# Reshaping a nanobody's interface with a LuxR-type domain

The target is an HTH luxR-type domain-containing protein from Actinomycetes, possibly a single domain of it: MAEPPAPGVAALTAQEEQIAQLAASGLTNKEIAHRLFLSHRTVGAHLYRVFPKLGVTSRAGLRDALGSGGSGGRAMPSRTPRPPP

The starting binder is a nanobody (VHH): EVQLVESGGGVVQPGGSLRLSCAASGSTVSRSVMAWYRQAPGKQRELVALINAGGNIISADSVKGRFTISRVNAKDTVYLQMNSLRPEDTALYYCYMLRNRRGVLNQYWGQGTLVTVSS

A model of the two together, with the target as the first chain:
């Protein structure tokens, strides 16, 4: 009989999850690369692998795919500008 | 806490159909990435079909045209309609949710429902 999924098996790796969160919050690949001590090209490669795991084809769709950043959305840029407080 | 409960697995002949259901509790399915993964004995878990919060859908090439993912938000339930089943579709099928709350992503898995395609 097949066992339940192993603990810690995830569609996104921990690094992919981190990159996806930063990209969804509005950071550019360059900014993500700087924050995570990766090359710009490496970040792009990770996002390319992440996108099919989230059902998107580009970073423009990322926020919608993830539900607009949930209740913490004030810190995340949206596709439409928010009025300033 | 988020829980995912799959049902609908069983034994079916090649060419048959099954519909899997995944009922979510502790979270809605409408604002999450929902997916079905499968794992056959001795193989790695693979994505079967996905529907994201924006409603975009992806399916694995091996199941395109045969399997359809759908979501009924009022029931917090995701389905996988499996048609034209083949023996190579035999696997444990897992419901998956990627939930985004306050910018934090969490991944959840169901316990799995077994699909066996054999004569």
């Amino acid at each position: 009989m097949a066992e339940p999924p192993a603990p810690g098996v995830a569609a996104l790796t921990a690094q992919e999850e981190q990159i996806a969160q930063l990209a969804a919050s509005g950071l550019t690949n360059k900014e993500i690369a700087h924050r995570l001590f990766l090359s710009h090209r490496t970040v792009g490669a990770h996002l390319y692998r992440v996108f099919p795991k989230l059902g998107v084809t580009s970073r423009a769709g990322l926020r919608d795919a993830l539900g607009s950043g949930g209740s913490g959305g004030r810190a995340m840029p949206s596709r439409t500008p928010r009025p300033p407080p | 806490e988020v829980q995912l409960v799959e049902s609908g697995g069983g034994v079916v002949q090649p060419g048959g159909s099954l519909r899997l259901s995944c009922a979510a509790s502790g979270s809605t399915v409408s604002r999450s990435v929902m997916a079905w993964y499968r794992q056959a004995p001795g193989k790695q878990r693979e994505l079967v079909a996905l529907i994201n919060a924006g409603g975009n859908i992806i399916s694995a090439d091996s199941v395109k045209g045969r399997f359809t993912i759908s979501r009924v938000n009022a029931k917090d339930t995701v389905y996988l309609q499996m048609n034209s089943l083949r023996p190579e579709d035999t696997a444990l099928y897992y419901c998956y949710m990627l939930r985004n709350r306050r910018g934090v992503l969490n991944q959840y898995w169901g316990q799995g429902t077994l699909v066996t395609v054999s004569s």

The site spans the target's loop around Val9 to Leu12, a helical face bearing Glu17 and Gln21, and the stretches from Pro52 to Gly55 and Asp64 to Leu66. The binder's CDR2 meets the latter two stretches, while CDR3 and the framework cover the loop, with CDR3 also reaching Glu17, Gln21 and Leu66. Residues are numbered sequentially along each chain, without an antibody scheme.

However plausible they look, all structures and binding effects here are computed, not measured. Each variant changes the running best, initially the starting binder.

## 1. Leu98 and Asn100

With phenylalanine in place of Leu98 and leucine in place of Asn100, both in CDR3, predicted binding is far worse. Leu98 originally packs against target Leu12, and Asn100 hydrogen-bonds to the backbone of target Leu66. The variant has no reliable pose. Ring bulk or a lost hydrogen bond could be responsible, but the pair cannot separate them.

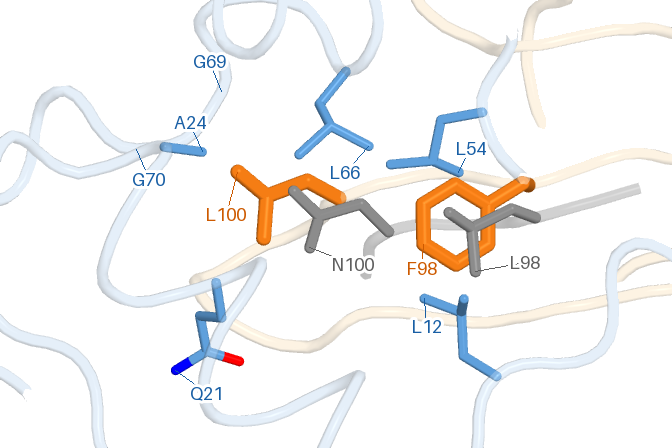
Phe98 and Leu100 near target Leu12 and Leu66, with old side chains gray, new ones orange and target residues blue. Dashes in these pictures mark polar contacts in a single prediction; the text counts only contacts that most of the models share.

## 2. Ile58

The interaction between the target and the variant with lysine in place of Ile58 is predicted to be essentially unaffected. Both CDR2 residues lie against target Pro52 and Gly55, so lysine's hydrocarbon stem can probably stand in for isoleucine. Binder Asn56 loses its hydrogen bond to target Gly55 at no evident cost.

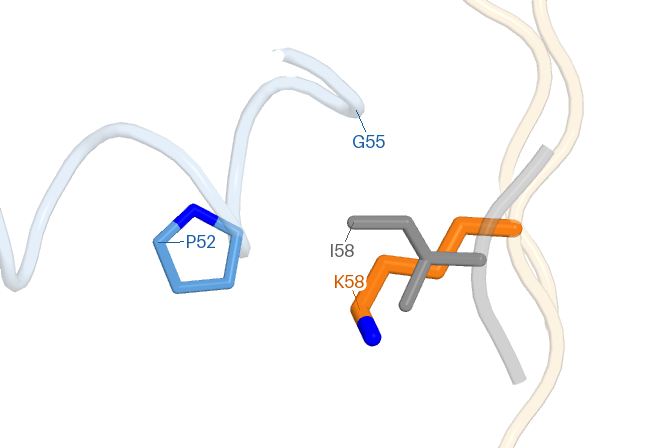
Lysine in place of Ile58, beside target Pro52 and Gly55.

## 3. Arg31

Proline in place of Arg31, against the running best, is computed to be roughly equivalent. This CDR1 arginine only grazes target Leu66 and Gly67, and proline makes no lasting contact. Binder Ser32 and Val33 gain contacts while Leu98 and Leu105 shed some, perhaps balancing out.

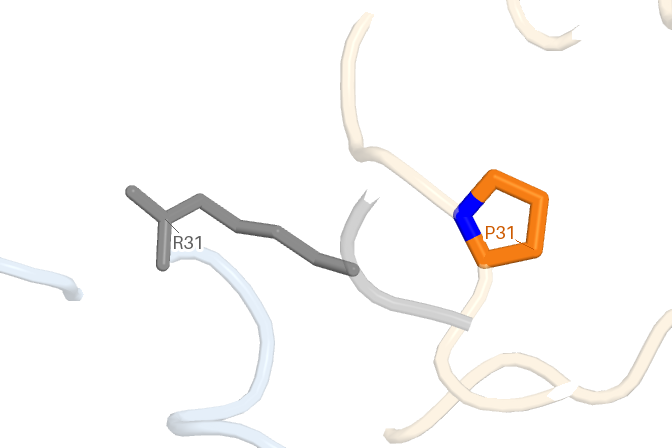
Proline in place of Arg31, with no target residue close enough to draw.

## 4. Gly54 and Arg102

Per the model, binding after putting asparagine in place of Gly54 and glycine in place of Arg102 moves downward. Gly54, in CDR2, makes a backbone-to-backbone hydrogen bond with target Asp64, whereas Arg102, in CDR3, has no stable contact. No dependable pose emerges. Crowding at 54 or a looser CDR3 might explain it.

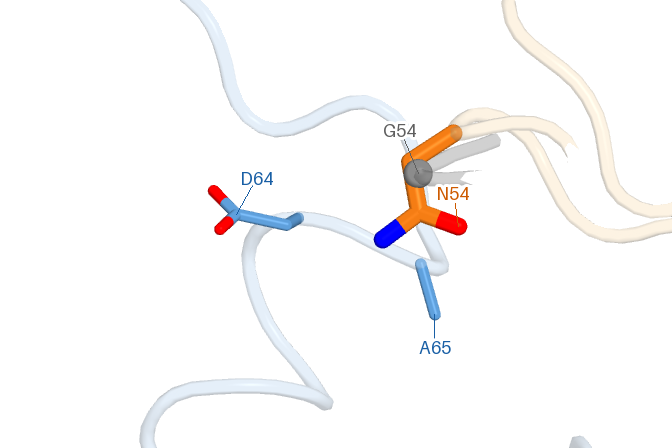
Asparagine in place of Gly54, near target Asp64 and Ala65.

## 5. Leu50

Isoleucine in place of Leu50 yields a binder predicted to grip the target about as firmly as the running best. The CDR2 leucine rests on target Leu54; isoleucine also touches Lys53 and Gly55, while binder Leu105 loses target Leu66. Keeping the same size and nonpolar character apparently suffices here.

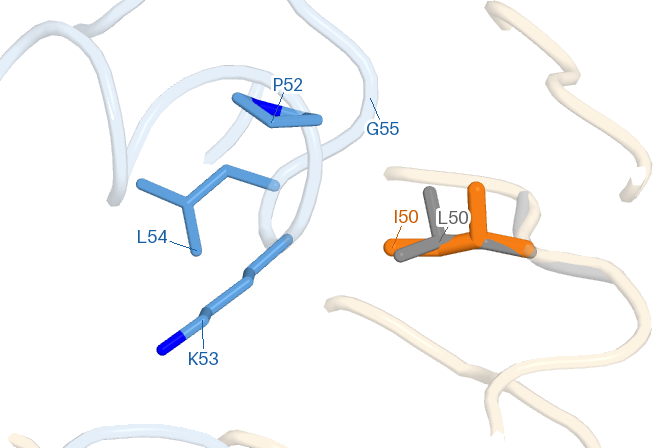
Isoleucine in place of Leu50, beside target Lys53, Leu54 and Gly55.

## 6. Leu98

It seems from the model that the variant with glycine in place of Leu98 binds far less strongly than the running best. Glycine has no side chain to lay against target Leu12, and the pose becomes uncertain. Together with the phenylalanine variant, this suggests a need for a medium-sized nonpolar residue, although only glycine is tested alone.

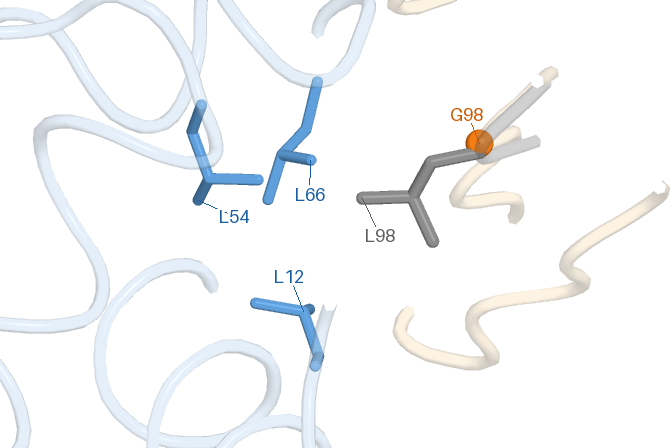
Glycine in place of Leu98, near target Leu12, Leu54 and Leu66.

## 7. Gly54 and Ile58

With arginine in place of Gly54 and tyrosine in place of Ile58, modelled binding is much worse. The original residues meet target Asp64 and the Pro52 and Gly55 patch, respectively; the replacements have no trustworthy pose. Arginine could in principle pair with Asp64, but added bulk at either position may obstruct CDR2's approach.

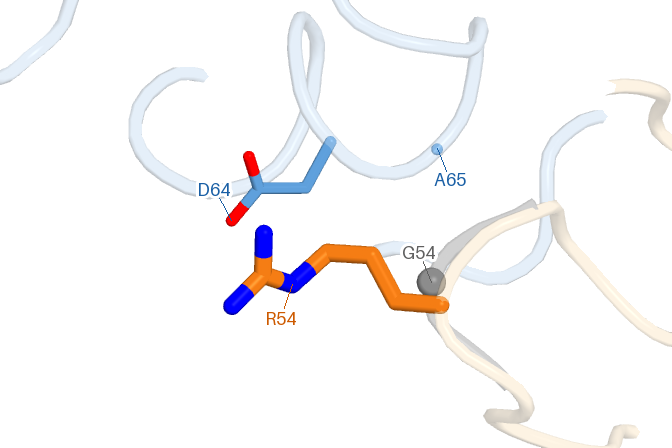
Arginine in place of Gly54, near target Asp64 and Ala65.

## 8. Tyr96

The interaction between the target and the variant with lysine in place of Tyr96 is predicted to suffer greatly. This tyrosine, at the base of CDR3, packs against target Ala11. With lysine, the model finds no convincing arrangement. A flexible, charged chain is probably a poor substitute for a ring against this nonpolar loop.

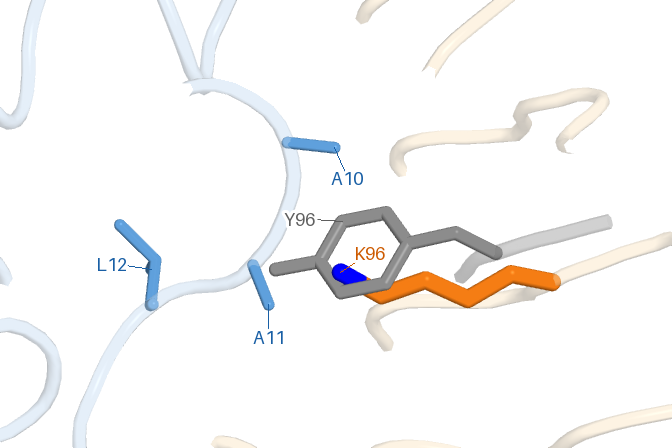
Lysine in place of Tyr96, near target Ala10, Ala11 and Leu12.

## 9. Ala53 and Arg102

Threonine in place of Ala53 with aspartate in place of Arg102, against the running best, is computed to be far weaker. Ala53, in CDR2, bonds backbone to backbone with target Ala65, while Arg102 has no steady partner. The pose is now unresolved. Threonine's branch may crowd that close approach, though the charge reversal could also matter.

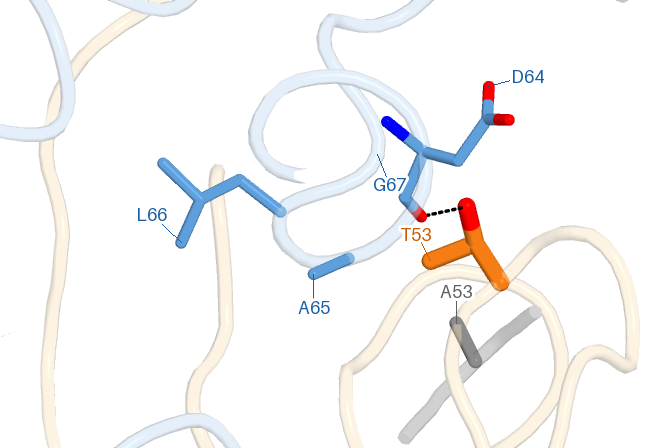
Threonine in place of Ala53, near target Asp64 to Gly67.

## 10. Gly54

Per the model, binding after putting isoleucine in place of Gly54 moves downward. The backbone hydrogen bond to target Asp64 gives way to simple packing, and binder Asn100 loses its bond to target Leu66. New contacts from binder Val33, Ala53 and Leu105 do not compensate. A bulky side chain probably keeps the backbones apart.

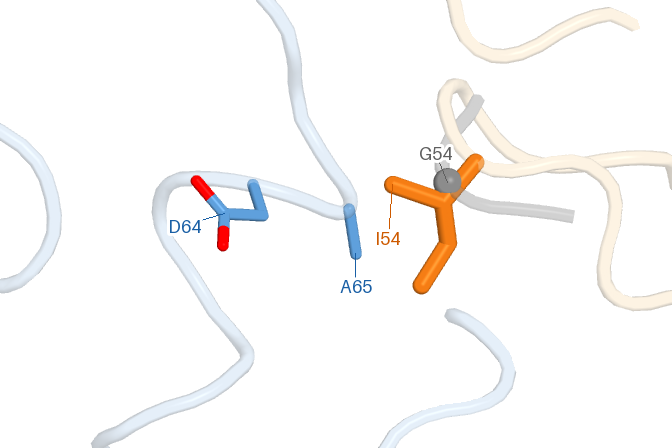
Isoleucine in place of Gly54, beside target Asp64 and Ala65.

## 11. Ala53

Phenylalanine in place of Ala53 yields a binder predicted to grip the target far less firmly. Where alanine allows a backbone bond to target Ala65, phenylalanine gives no reliable pose. Like the threonine variant, this suggests there is little room beyond a methyl group.

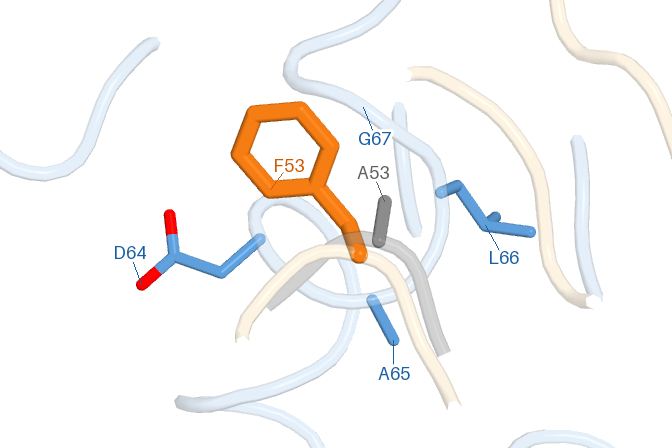
Phenylalanine in place of Ala53, near target Asp64 to Gly67.

## 12. Leu50

It seems from the model that the variant with phenylalanine in place of Leu50 binds much less strongly. Leucine's packing on target Leu54 is replaced by an uncertain pose. Since isoleucine is tolerated and all of these residues are nonpolar, the ring's size or shape is the likely problem.

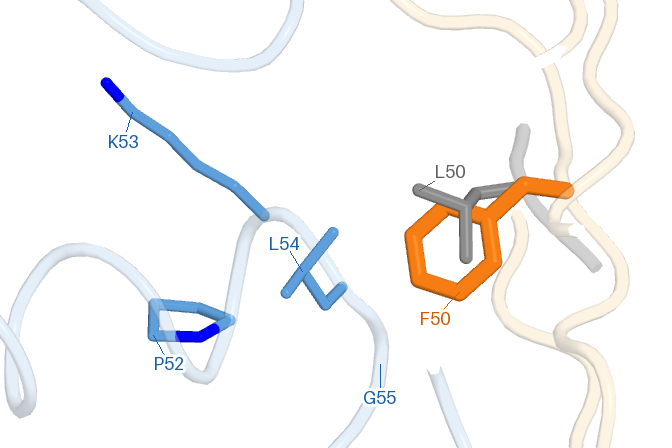
Phenylalanine in place of Leu50, near target Pro52 to Gly55.

## 13. Ile58

With asparagine in place of Ile58, predicted binding is better, and this variant becomes the running best. Packing against target Pro52 and Gly55 gives way to a hydrogen bond with the Pro52 backbone. Binder Leu50 gains contact with target Gly55, although Asn56 loses its bond there. A short amide plausibly satisfies an exposed backbone carbonyl that isoleucine and lysine merely lie against.

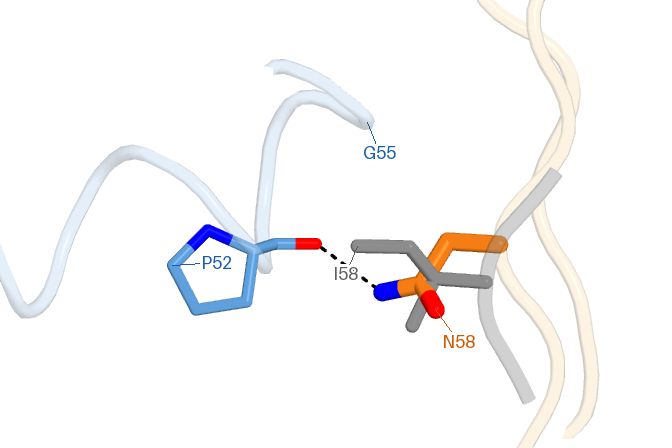
Asparagine in place of Ile58, beside target Pro52 and Gly55.

## 14. Gln107

The interaction between the target and the variant with arginine in place of Gln107 is predicted to benefit, so the change is kept alongside Asn58. In the running best, this CDR3 glutamine hydrogen-bonds to target Glu17 and the Leu12 backbone and packs on Leu12. Arginine retains only the backbone bond. Framework Leu47 gains packing and a backbone bond with target Val9, while binder Tyr96 and Leu98 lose contacts. The gain may reflect this repositioning, or attraction between arginine and the nearby acidic Glu17.

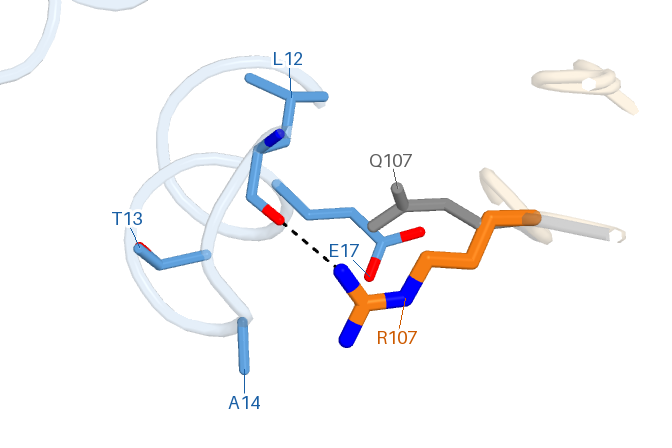
Arginine in place of Gln107, near target Leu12 and Glu17.

## 15. Leu105

Valine in place of Leu105, against the running best, is computed to be weaker. This CDR3 leucine spans target Glu17, Gln21 and Leu66. Valine keeps the first two, including a backbone hydrogen bond to Gln21, but misses Leu66. Binder Leu98 picks up that contact, apparently without making up for the shorter reach.

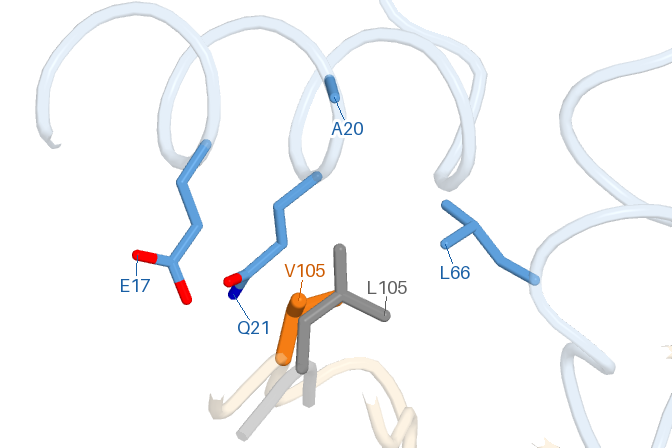
Valine in place of Leu105, near target Glu17, Gln21 and Leu66.

## 16. Val33

Per the model, binding after putting glutamate in place of Val33 moves sharply downward. This CDR1 valine only brushes target Lys53, Leu54, Ala65 and Leu66, yet glutamate leaves no dependable pose. Burying a charge among mostly nonpolar neighbors probably costs more than Lys53 could repay.

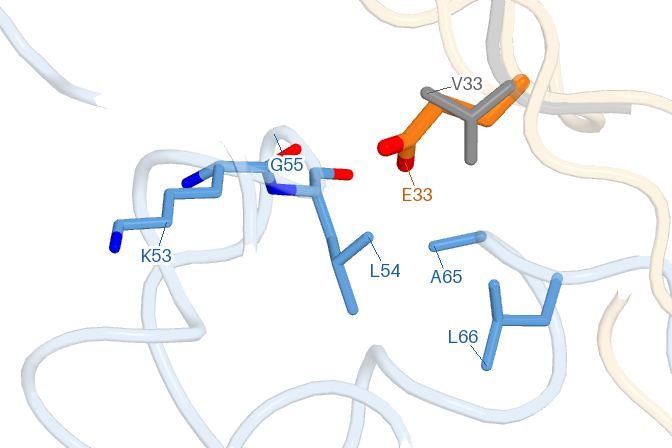
Glutamate in place of Val33, near target Lys53, Leu54, Ala65 and Leu66.

## 17. Leu105

Isoleucine in place of Leu105 yields a binder predicted to grip the target less firmly. It still touches target Glu17 and Gln21 but loses Leu66 and the hydrogen bond to Gln21, despite new contacts from binder Leu98 and Asn100. Isoleucine and valine both branch next to the backbone, so leucine's more distant fork may be what spans the gap.

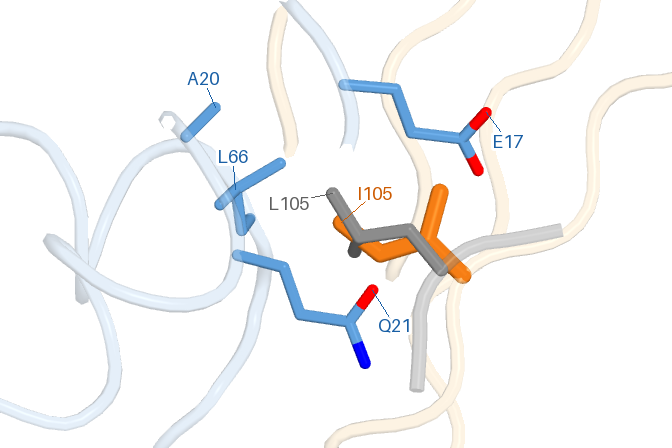
Isoleucine in place of Leu105, near target Glu17, Gln21 and Leu66.

## 18. Asn100 and Gly103

It seems from the model that the variant with leucine in place of Asn100 and asparagine in place of Gly103 binds more strongly, and both CDR3 changes are carried forward. Leu100 gives up the hydrogen bond to target Leu66 but still packs against it. Asn103 reaches target Ser25, where glycine only skimmed Gln21 and Gly70. Binder Leu98 gains contact with target Leu12 and Leu66.

A fuller nonpolar cluster may help, but neither change can be credited alone. Leu100's presence here does cast suspicion on Phe98 in variant 1.

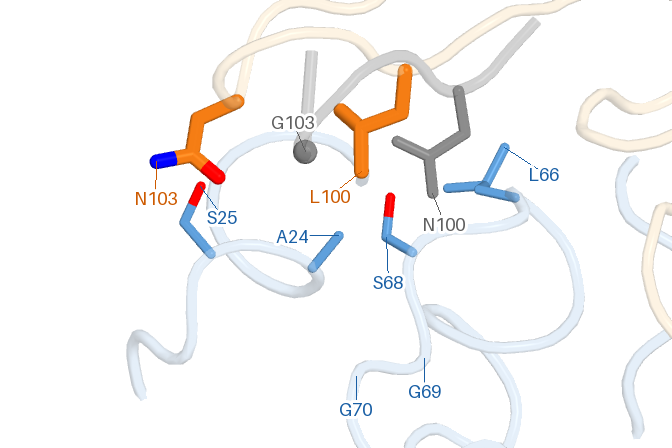
Leucine in place of Asn100 and asparagine in place of Gly103, near target Ser25 and Leu66.

## 19. Gly54

With alanine in place of Gly54, predicted binding is about the same, and the running best stands. Alanine preserves the backbone bond to target Asp64 and adds packing against it. A methyl group apparently fits, whereas every variant with a larger residue here fares worse.

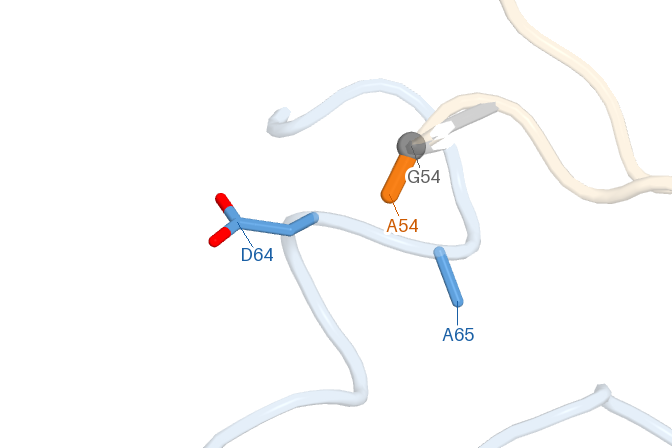
Alanine in place of Gly54, beside target Asp64 and Ala65.

## What this target wants

The overall best is variant 18, carrying Asn58, Leu100, Asn103 and Arg107. It is predicted to bind far better than the starting binder, with a confidently modelled interface in which Arg107 forms a salt bridge with target Glu17.

Its sequence is: EVQLVESGGGVVQPGGSLRLSCAASGSTVSRSVMAWYRQAPGKQRELVALINAGGNINSADSVKGRFTISRVNAKDTVYLQMNSLRPEDTALYYCYMLRLRRNVLNRYWGQGTLVTVSS

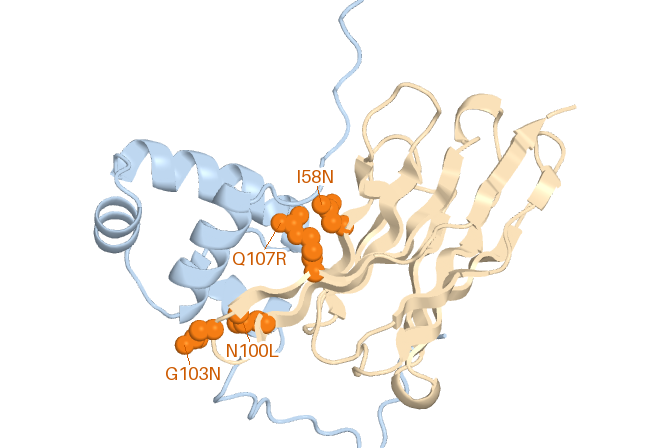
The whole final complex, with the target pale blue, the binder pale orange and changed side chains as orange spheres.

The predictions favor a CDR2 that sits close to the target's backbone. That means alanine at binder position 53 and glycine or alanine at 54, facing target Ala65 and Asp64, with Asn52 and Asn58 hydrogen-bonding along target Pro52 to Gly55.

They also favor well-fitted nonpolar side chains: leucine or isoleucine at binder position 50 and valine at 33 against target Leu54, leucine at 98 against Leu12 and Leu66, and leucine specifically at 105, bridging Gln21 and Leu66. Binder Tyr96 is best retained, Arg107 suits target Glu17 and the Leu12 backbone, and Leu100 and Asn103 are supported as a pair.

The changes they disfavor are bulk at binder positions 53 and 54, an aromatic ring at 50 and probably 98, removal of the side chain at 98, branching next to the backbone at 105, and charged residues such as glutamate at 33 or lysine at 96.